# Recognition of a bacterial YbaK/prolyl-tRNA synthetase associated region by a minibinder

A leucine on one helix of the target, a bacterial YbaK/prolyl-tRNA synthetase associated region, lay among nonpolar side chains from the second and third helices of a 92-residue minibinder. Beyond it, the site extended over strands and loops that mixed hydrophobic and charged residues. All structures and effects on binding described here were computed from a model's assessment of the interface, and none was measured.

Target: MNDIYKILKDLGISFKEYNHPAVFTVEEALLHKGEIDGAKIKNLFLRNKKGDKHFLFITDAFKDIDLKKLSEVTGERKLGFASLERLQKYLKLTPGSVSPLGIINDVSKEVTILLDKELLYNNDKLNFHPNINTSTIQISKDDFYKFLRWAGNEVKEIEI

Starting binder: QKKIKVSKKEIKELRKEVKEIVEVYEEMENSEEDNEDLDDKLDKAFEELQKVLKKIRFLMKNVKDPKEFFKLLKNVVVKAYAIAGYVYGFFQ

Predicted structure:
């Protein structure tokens, strides 16, 4: 994984960083402590049934995802989780290091980004772990779009 | 409006559900690519994980003492969220 801080700085993206115990984000979400505003992100690395198309789906961490509906919206017959071997092959990532910034490792731009419209329409700020769960980085949604444009992969904004 | 009290049986069932999900993801970690039987297990484990996380969120909103509930189940809750972030999604 490339250093997220260097990438953000090279792109001129301002960010806030919160250092905390690993359990903090679970407590924040479940006990409504309200210490960090904005959306929290998860990303799912998916493939179609044939296994010749791959997707990185970016959505709200706490949104329940119906893979059948996601398949219908994207026009794919059946989306499923890509294996850890595929994760290494296409994104050069290992378990525990998956993040939206991992898309930079897809130099061939073979992975399509699926971006949940609800995530960005409902939130002006996004929070994610920079490959460790003791830090949370917050950036604006405009800067997140800037990052995605810079990455250069195909982006499909979807409603689900 | 009545607040829910969680029984020891319900806690035991929740722990068992999380353990079964963890076992599927551990199998994935030790497996070769393109294992169709494992793919089906992972799809089911993902659905079960979402049900577990939804149940945890529901209980946190409706139990009499959410902080005591979280304390009681901290390891189970943290493990369930860690699996969601570790293998297929970075929980943030």
């Amino acid at each position: 994984m490339n250093d997220i801080y260097k990438i953000l700085k090279d792109l001129g993206i301002s960010f806030k960083e919160y250092n905390h115990p690993a359990v903090f984000t679970v407590e924040e979400a479940l006990l409504h402590k309200g210490e960090i505003d904005g959306a929290k992100i998860k990303n799912l690395f998916l493939r179609n049934k044939k296994g010749d198309k791959h997707f990185l789906f970016i959505t709200d961490a706490f949104k329940d995802i119906d893979l059948k509906k996601l398949s219908e919206v994207t026009g794919e017959r059946k989306l499923g989780f890509a294996s850890l071997e595929r994760l290494q092959k296409y994104l050069k990532l290992t378990p525990g290091s998956v993040s939206p910034l991992g898309i930079i490792n897809d130099v061939s731009k073979e992975v399509t980004i699926l971006l949940d419209k609800e995530l960005l329409y409902n939130n002006d700020k996004l929070n994610f772990h920079p490959n460790i769960n003791t830090s949370t980085i917050q950036i604006s949604k405009d800067d997140f779009y800037k990052f995605l444009r810079w990455a250069g992969n195909e982006v499909k904004e979807i409603e689900i | 409006q009545k607040k829910i009290k969680v029984s020891k049986k319900e806690i035991k069932e929740l722990r068992k559900e999380v353990k079964e999900i963890v076992e599927v993801y551990e199998e994935m970690e030790n497996s070769e690519e393109d294992n169709e039987d494992l793919d089906d297990k992972l799809d089911k484990a993902f659905e079960e994980l979402q049900k577990v996380l939804k149940k945890i969120r529901f209980l946190m909103k409706n139990v009499k003492d959410p902080k005591e509930f979280f304390k009681l189940l901290k390891n189970v809750v943290v493990k369930a969220y860690a699996i969601a972030g570790y293998v297929y999604g970075f929980f943030q």

Each design was made by mutating the template, the best binder so far, and was compared with it.

## The helical faces

Mutating tyrosine 81 to asparagine, in the binder's third helix, left predicted binding about the same. The ring had rested on target Val26 and Leu30, whereas asparagine met target Thr25. The pose shifted, and a new salt bridge from binder Arg57 to target Glu27 may have offset the lost packing. The template was unchanged.

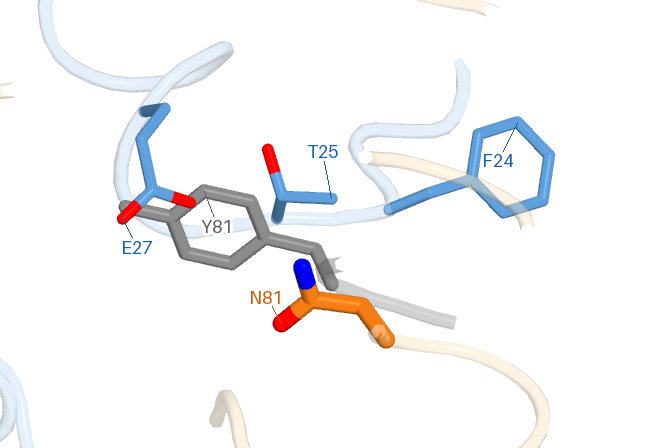
Tyrosine 81 to asparagine, with the old binder laid onto the new pose, the old side chain gray, the new one orange, and target Phe24, Thr25 and Glu27 blue. The close-ups each come from a single predicted structure, whose polar contacts are dashed; a bond that most other predictions lack is treated as absent in the text.

Phenylalanine 46 to isoleucine, glutamine 50 to glutamate and lysine 61 to methionine, all in the second helix, together weakened predicted binding. Isoleucine still reached target Phe81 but lost Leu44, Ile65 and Leu67. Glutamate traded a hydrogen bond to the target's Ile65 backbone for a salt bridge with its Lys42, while methionine hardly engaged. Either loss could explain the result, and the mutations were dropped.

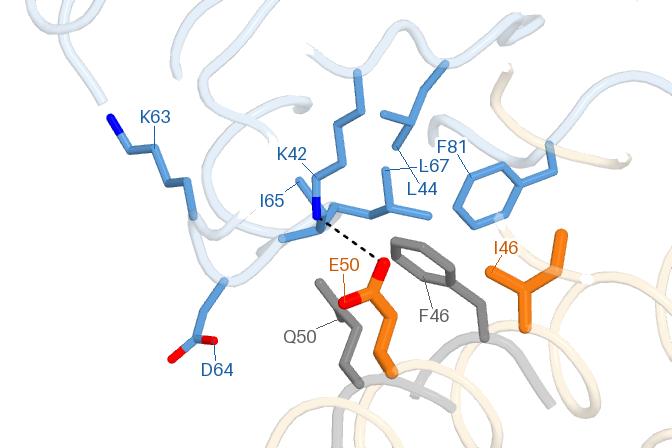
Glutamine 50 to glutamate and phenylalanine 46 to isoleucine, with target Lys42, Leu44, Ile65 and Phe81.

## The binder's tail and connecting loop

Predicted binding grew stronger with the combination described here: aspartate 43 to glutamate, tyrosine 88 to phenylalanine and phenylalanine 90 to methionine. Binder Phe88, ending the third helix, formed a backbone hydrogen bond with target Asn43, which tyrosine had only grazed. In the tail, Met90 settled against target Lys42 and Ala61, while the second helix's Glu43 moved a salt bridge from target Lys78 to Lys68. No mutation could be credited alone, and all three entered the template.

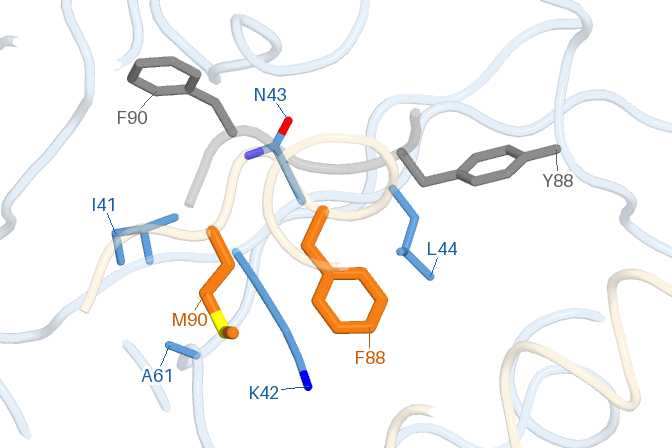
Phenylalanine 90 to methionine and tyrosine 88 to phenylalanine near target Lys42, Asn43 and Ala61, with the old binder laid onto the new pose.

Glutamate 32 to proline with phenylalanine 91 to isoleucine strengthened predicted binding, and both were carried forward. In the loop joining the binder's first two helices, Pro32 made backbone hydrogen bonds with target Leu84 and Glu85. Proline may have steadied the loop while removing an acid near that glutamate. Binder Ile91 made less contact than the ring, which had lain against target His129 and Thr136.

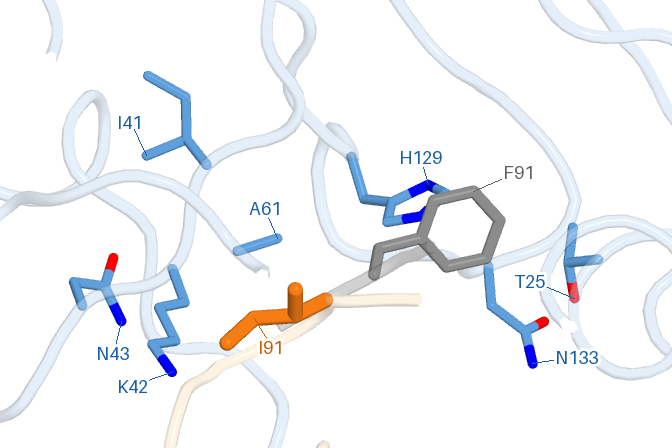
Phenylalanine 91 to isoleucine, with target Ile41, Lys42 and His129.

Changing glutamine 92 to proline, at the binder's C terminus, gave stronger predicted binding. Glutamine had only brushed the surface, but proline nestled against target Thr25 and Val26, with a hydrogen bond from its backbone to target Lys40. A nonpolar residue apparently suited this patch, and the design became the template.

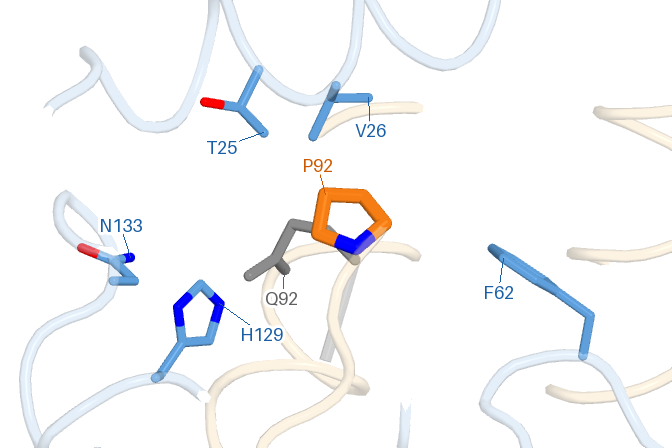
Glutamine 92 to proline, with target Thr25, Val26 and Phe62.

## Around the target helix

Arginine 57 to alanine, in the second helix, made little difference to predicted binding and was not kept. Arginine had leaned on target Phe62, whereas alanine scarcely reached target Leu30. That contact with the ring seemed dispensable.

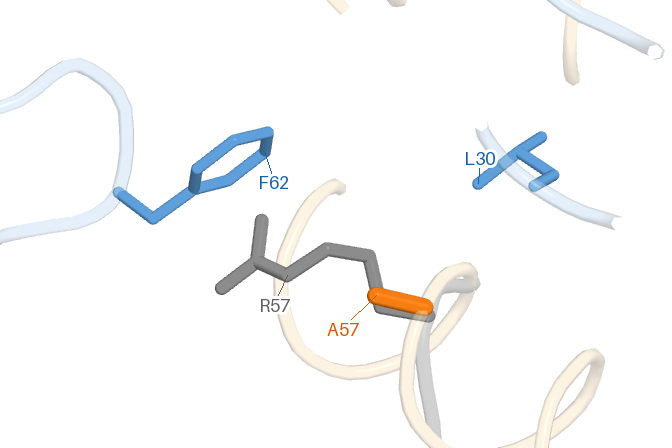
Arginine 57 to alanine, with target Leu30 and Phe62.

After mutation of proline 92 to leucine, predicted binding held level. Leucine preserved the packing against target Thr25 and Val26 and the backbone bond to target Lys40, suggesting that nonpolar contact mattered more than proline's rigidity. The template retained proline.

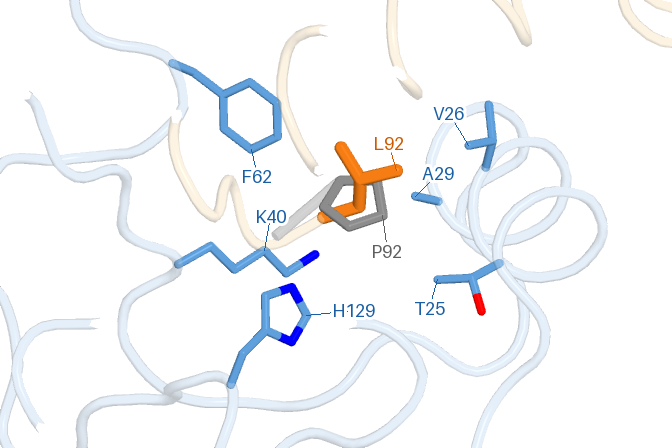
Proline 92 to leucine, with target Thr25, Val26 and Lys40.

The design pairing glutamate 33 to threonine with valine 77 to tryptophan was predicted to bind more weakly and was set aside. The loop position stayed marginal. Tryptophan reached from the third helix onto target Val26 and Leu30, but binder Ile56 and Tyr81 lost their hold on that leucine. The large ring may have displaced useful packing.

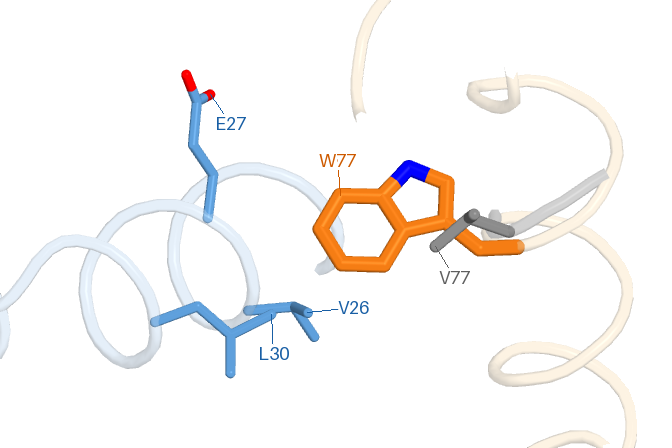
Valine 77 to tryptophan, with target Val26, Glu27 and Leu30.

## Loop backbones and neighboring side chains

Glutamate 33 to proline plus leucine 42 to valine weakened predicted binding, so neither was adopted. Valine, in the second helix, gained contact with target Phe81. However, binder Pro32 lost its backbone bonds to target Leu84 and Glu85, and binder Met28 left that leucine. Consecutive prolines may have forced a less suitable loop shape.

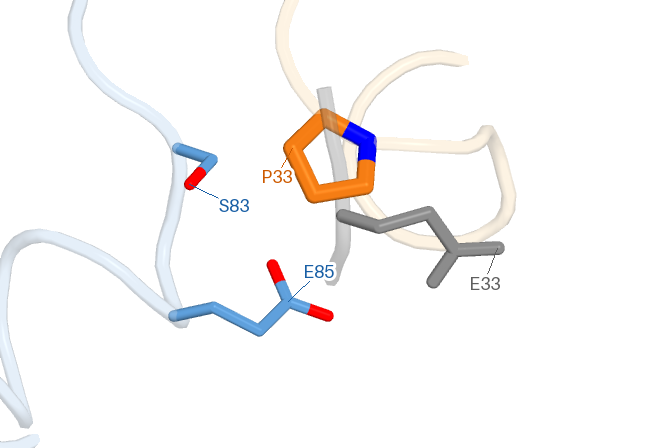
Glutamate 33 to proline, with target Ser83 and Glu85.

With phenylalanine 46 to serine and glycine 89 to glutamate, predicted binding was far weaker, and the template stood. Glutamate, in the tail, hydrogen bonded to the backbone of target Gly96, Ser97 and Val98, but serine gave up target Leu44 and Ile65. Lost hydrophobic packing, the cost of stripping water from a carboxylate, or both probably outweighed the new bonds.

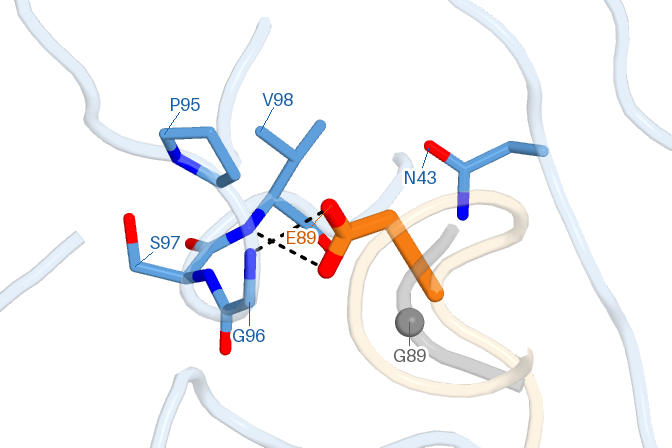
Glycine 89 to glutamate, with target Asn43, Gly96, Ser97 and Val98.

Proline 32 to lysine and phenylalanine 70 to methionine left predicted binding essentially unchanged. Lysine lost the backbone bonds to target Ser83, Leu84 and Glu85, and methionine, in the third helix, kept target Glu27 but not Leu30. A new salt bridge from binder Asp34 to target Arg47 may have compensated. Neither mutation was retained.

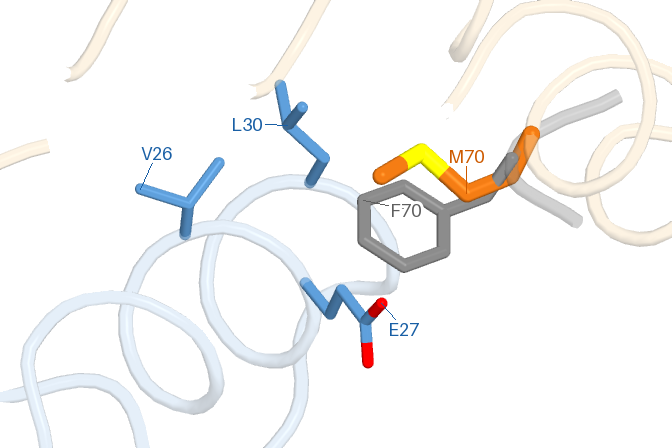
Phenylalanine 70 to methionine, with target Val26, Glu27 and Leu30.

Mutating methionine 60 to glutamine, in the second helix, had no clear effect on predicted binding. Methionine had covered target Leu30 and Leu31, while glutamine touched the former and hydrogen bonded to its backbone. Polar contact apparently made up for some lost packing, and the template stayed as it was.

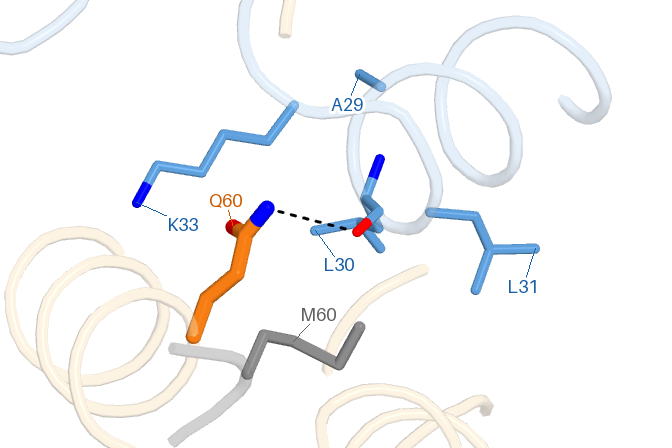
Methionine 60 to glutamine, with target Leu30, Leu31 and Lys33.

## The target strands and flanking loops

Glutamine 50 to phenylalanine with phenylalanine 88 to tryptophan produced weaker predicted binding and was discarded. Binder Phe50 spread along the target loop from Phe62 to Ile65 but could not supply glutamine's hydrogen bond. Tryptophan lay against target Leu44 and Ile65, both of which binder Phe46 lost. The enlarged side chains may have competed with it for space.

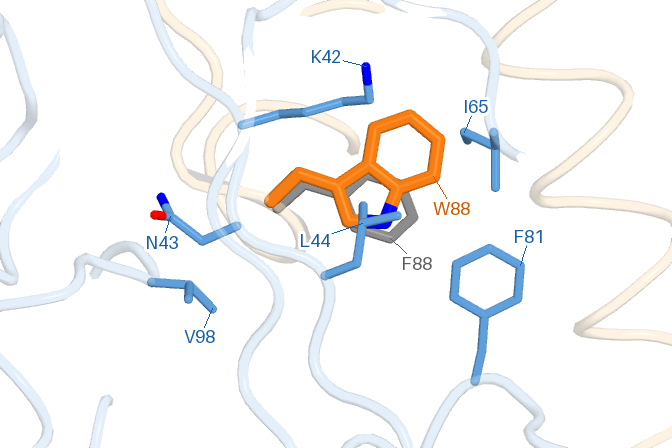
Phenylalanine 88 to tryptophan, with target Asn43, Leu44, Ile65 and Phe81.

Aspartate 39 to glutamate and phenylalanine 88 to leucine made predicted binding much weaker, and neither was kept. The longer acid, in the second helix, preserved the salt bridge to target Arg47. Leucine kept a backbone bond with target Asn43 but lost the ring's packing against target Asn43, Leu44 and Phe81. That loss seemed the likelier cause, although it was not tested alone.

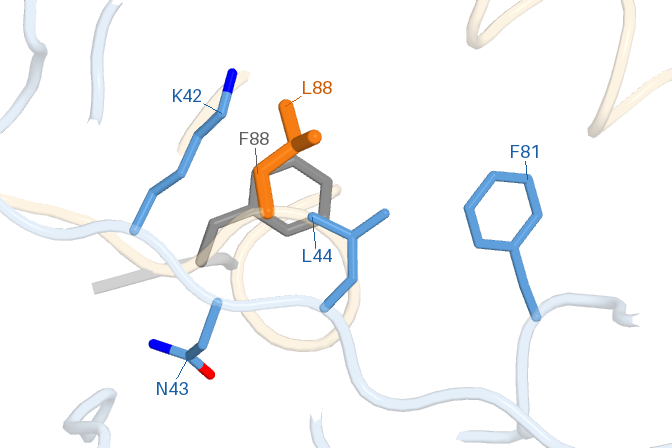
Phenylalanine 88 to leucine, with target Asn43, Leu44 and Phe81.

Combining aspartate 34 to glutamate, phenylalanine 70 to lysine and isoleucine 91 to alanine weakened predicted binding. Binder Glu34 added a salt bridge with target Arg47, but lysine left target Leu30, and alanine touched target Thr136 in place of Lys40, Asn127, Phe128 and His129. The pose also shifted. Added charge pairing apparently did not repay the lost packing, and the design was dropped.

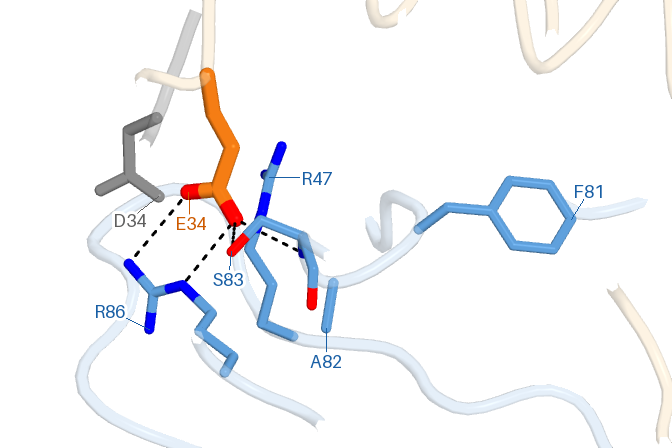
Aspartate 34 to glutamate, with target Arg47, Ser83 and Arg86.

Proline 32 to leucine, glutamine 50 to leucine and isoleucine 91 to valine gave far weaker predicted binding, leaving the template in place. Binder Leu32 lost the bonds to target Ser83, Leu84 and Glu85, and binder Leu50 could not hydrogen bond to target Ile65. Valine retained only target His129. Losses at separate parts of the interface may have added up.

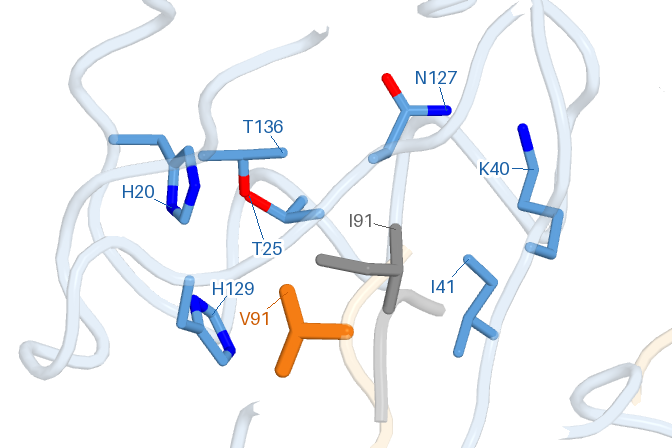
Isoleucine 91 to valine, with target Lys40, Asn127 and His129.

Leucine 42 to valine with proline 92 to leucine matched the template in predicted binding and was not adopted. Valine again met target Phe81, and binder Leu92 extended its contacts to target Ala29 and Phe62. Tolerance of valine here suggested that binder Pro33 had caused the weakening in their earlier pairing.

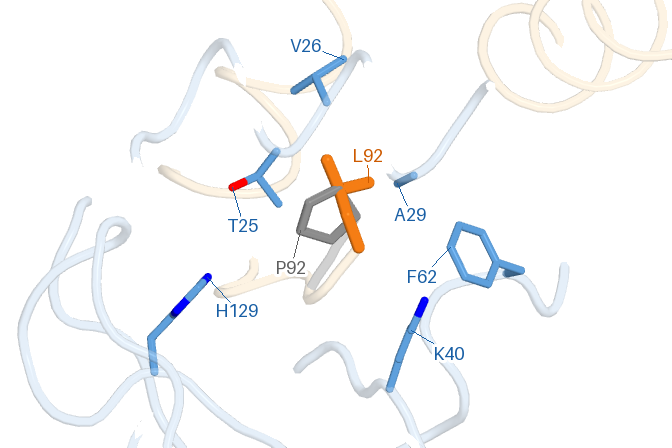
Proline 92 to leucine, with target Thr25, Val26, Ala29 and Phe62.

## The interface as a whole

The best design was the template established by glutamine 92 to proline, and its predicted binding was far stronger than the starting binder's. It also carried Pro32, Glu43, Phe88, Met90 and Ile91, and its interface was modelled with confidence.

Final binder: QKKIKVSKKEIKELRKEVKEIVEVYEEMENSPEDNEDLDDKLEKAFEELQKVLKKIRFLMKNVKDPKEFFKLLKNVVVKAYAIAGYVFGMIP

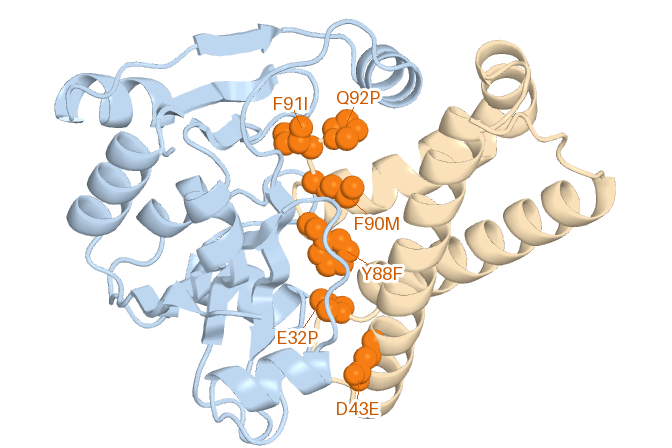
The final complex, with the target pale blue, the binder pale orange and side chains that differ from the start as orange spheres.

The predictions favored phenylalanines at binder positions 46 and 88, together covering target Leu44, Ile65 and Phe81, and a hydrogen bond donor such as glutamine at 50 for the target's Ile65 backbone. In the binder's tail they favored methionine at 90, isoleucine at 91, and proline or leucine at 92 against target Thr25 and Val26. Of these preferences, only that at 92 rested on single mutations.

Around this core, the favored design paired acids at 34 and 39 with target Arg86 and Arg47, set Pro32 against the target backbone, and gathered nonpolar side chains around target Leu30, although the last two features tolerated some change. The predictions disfavored designs that shrank the core rings, added tryptophan at 77 or 88, put proline at 33, or exchanged hydrophobic packing in the core for extra polar bonds.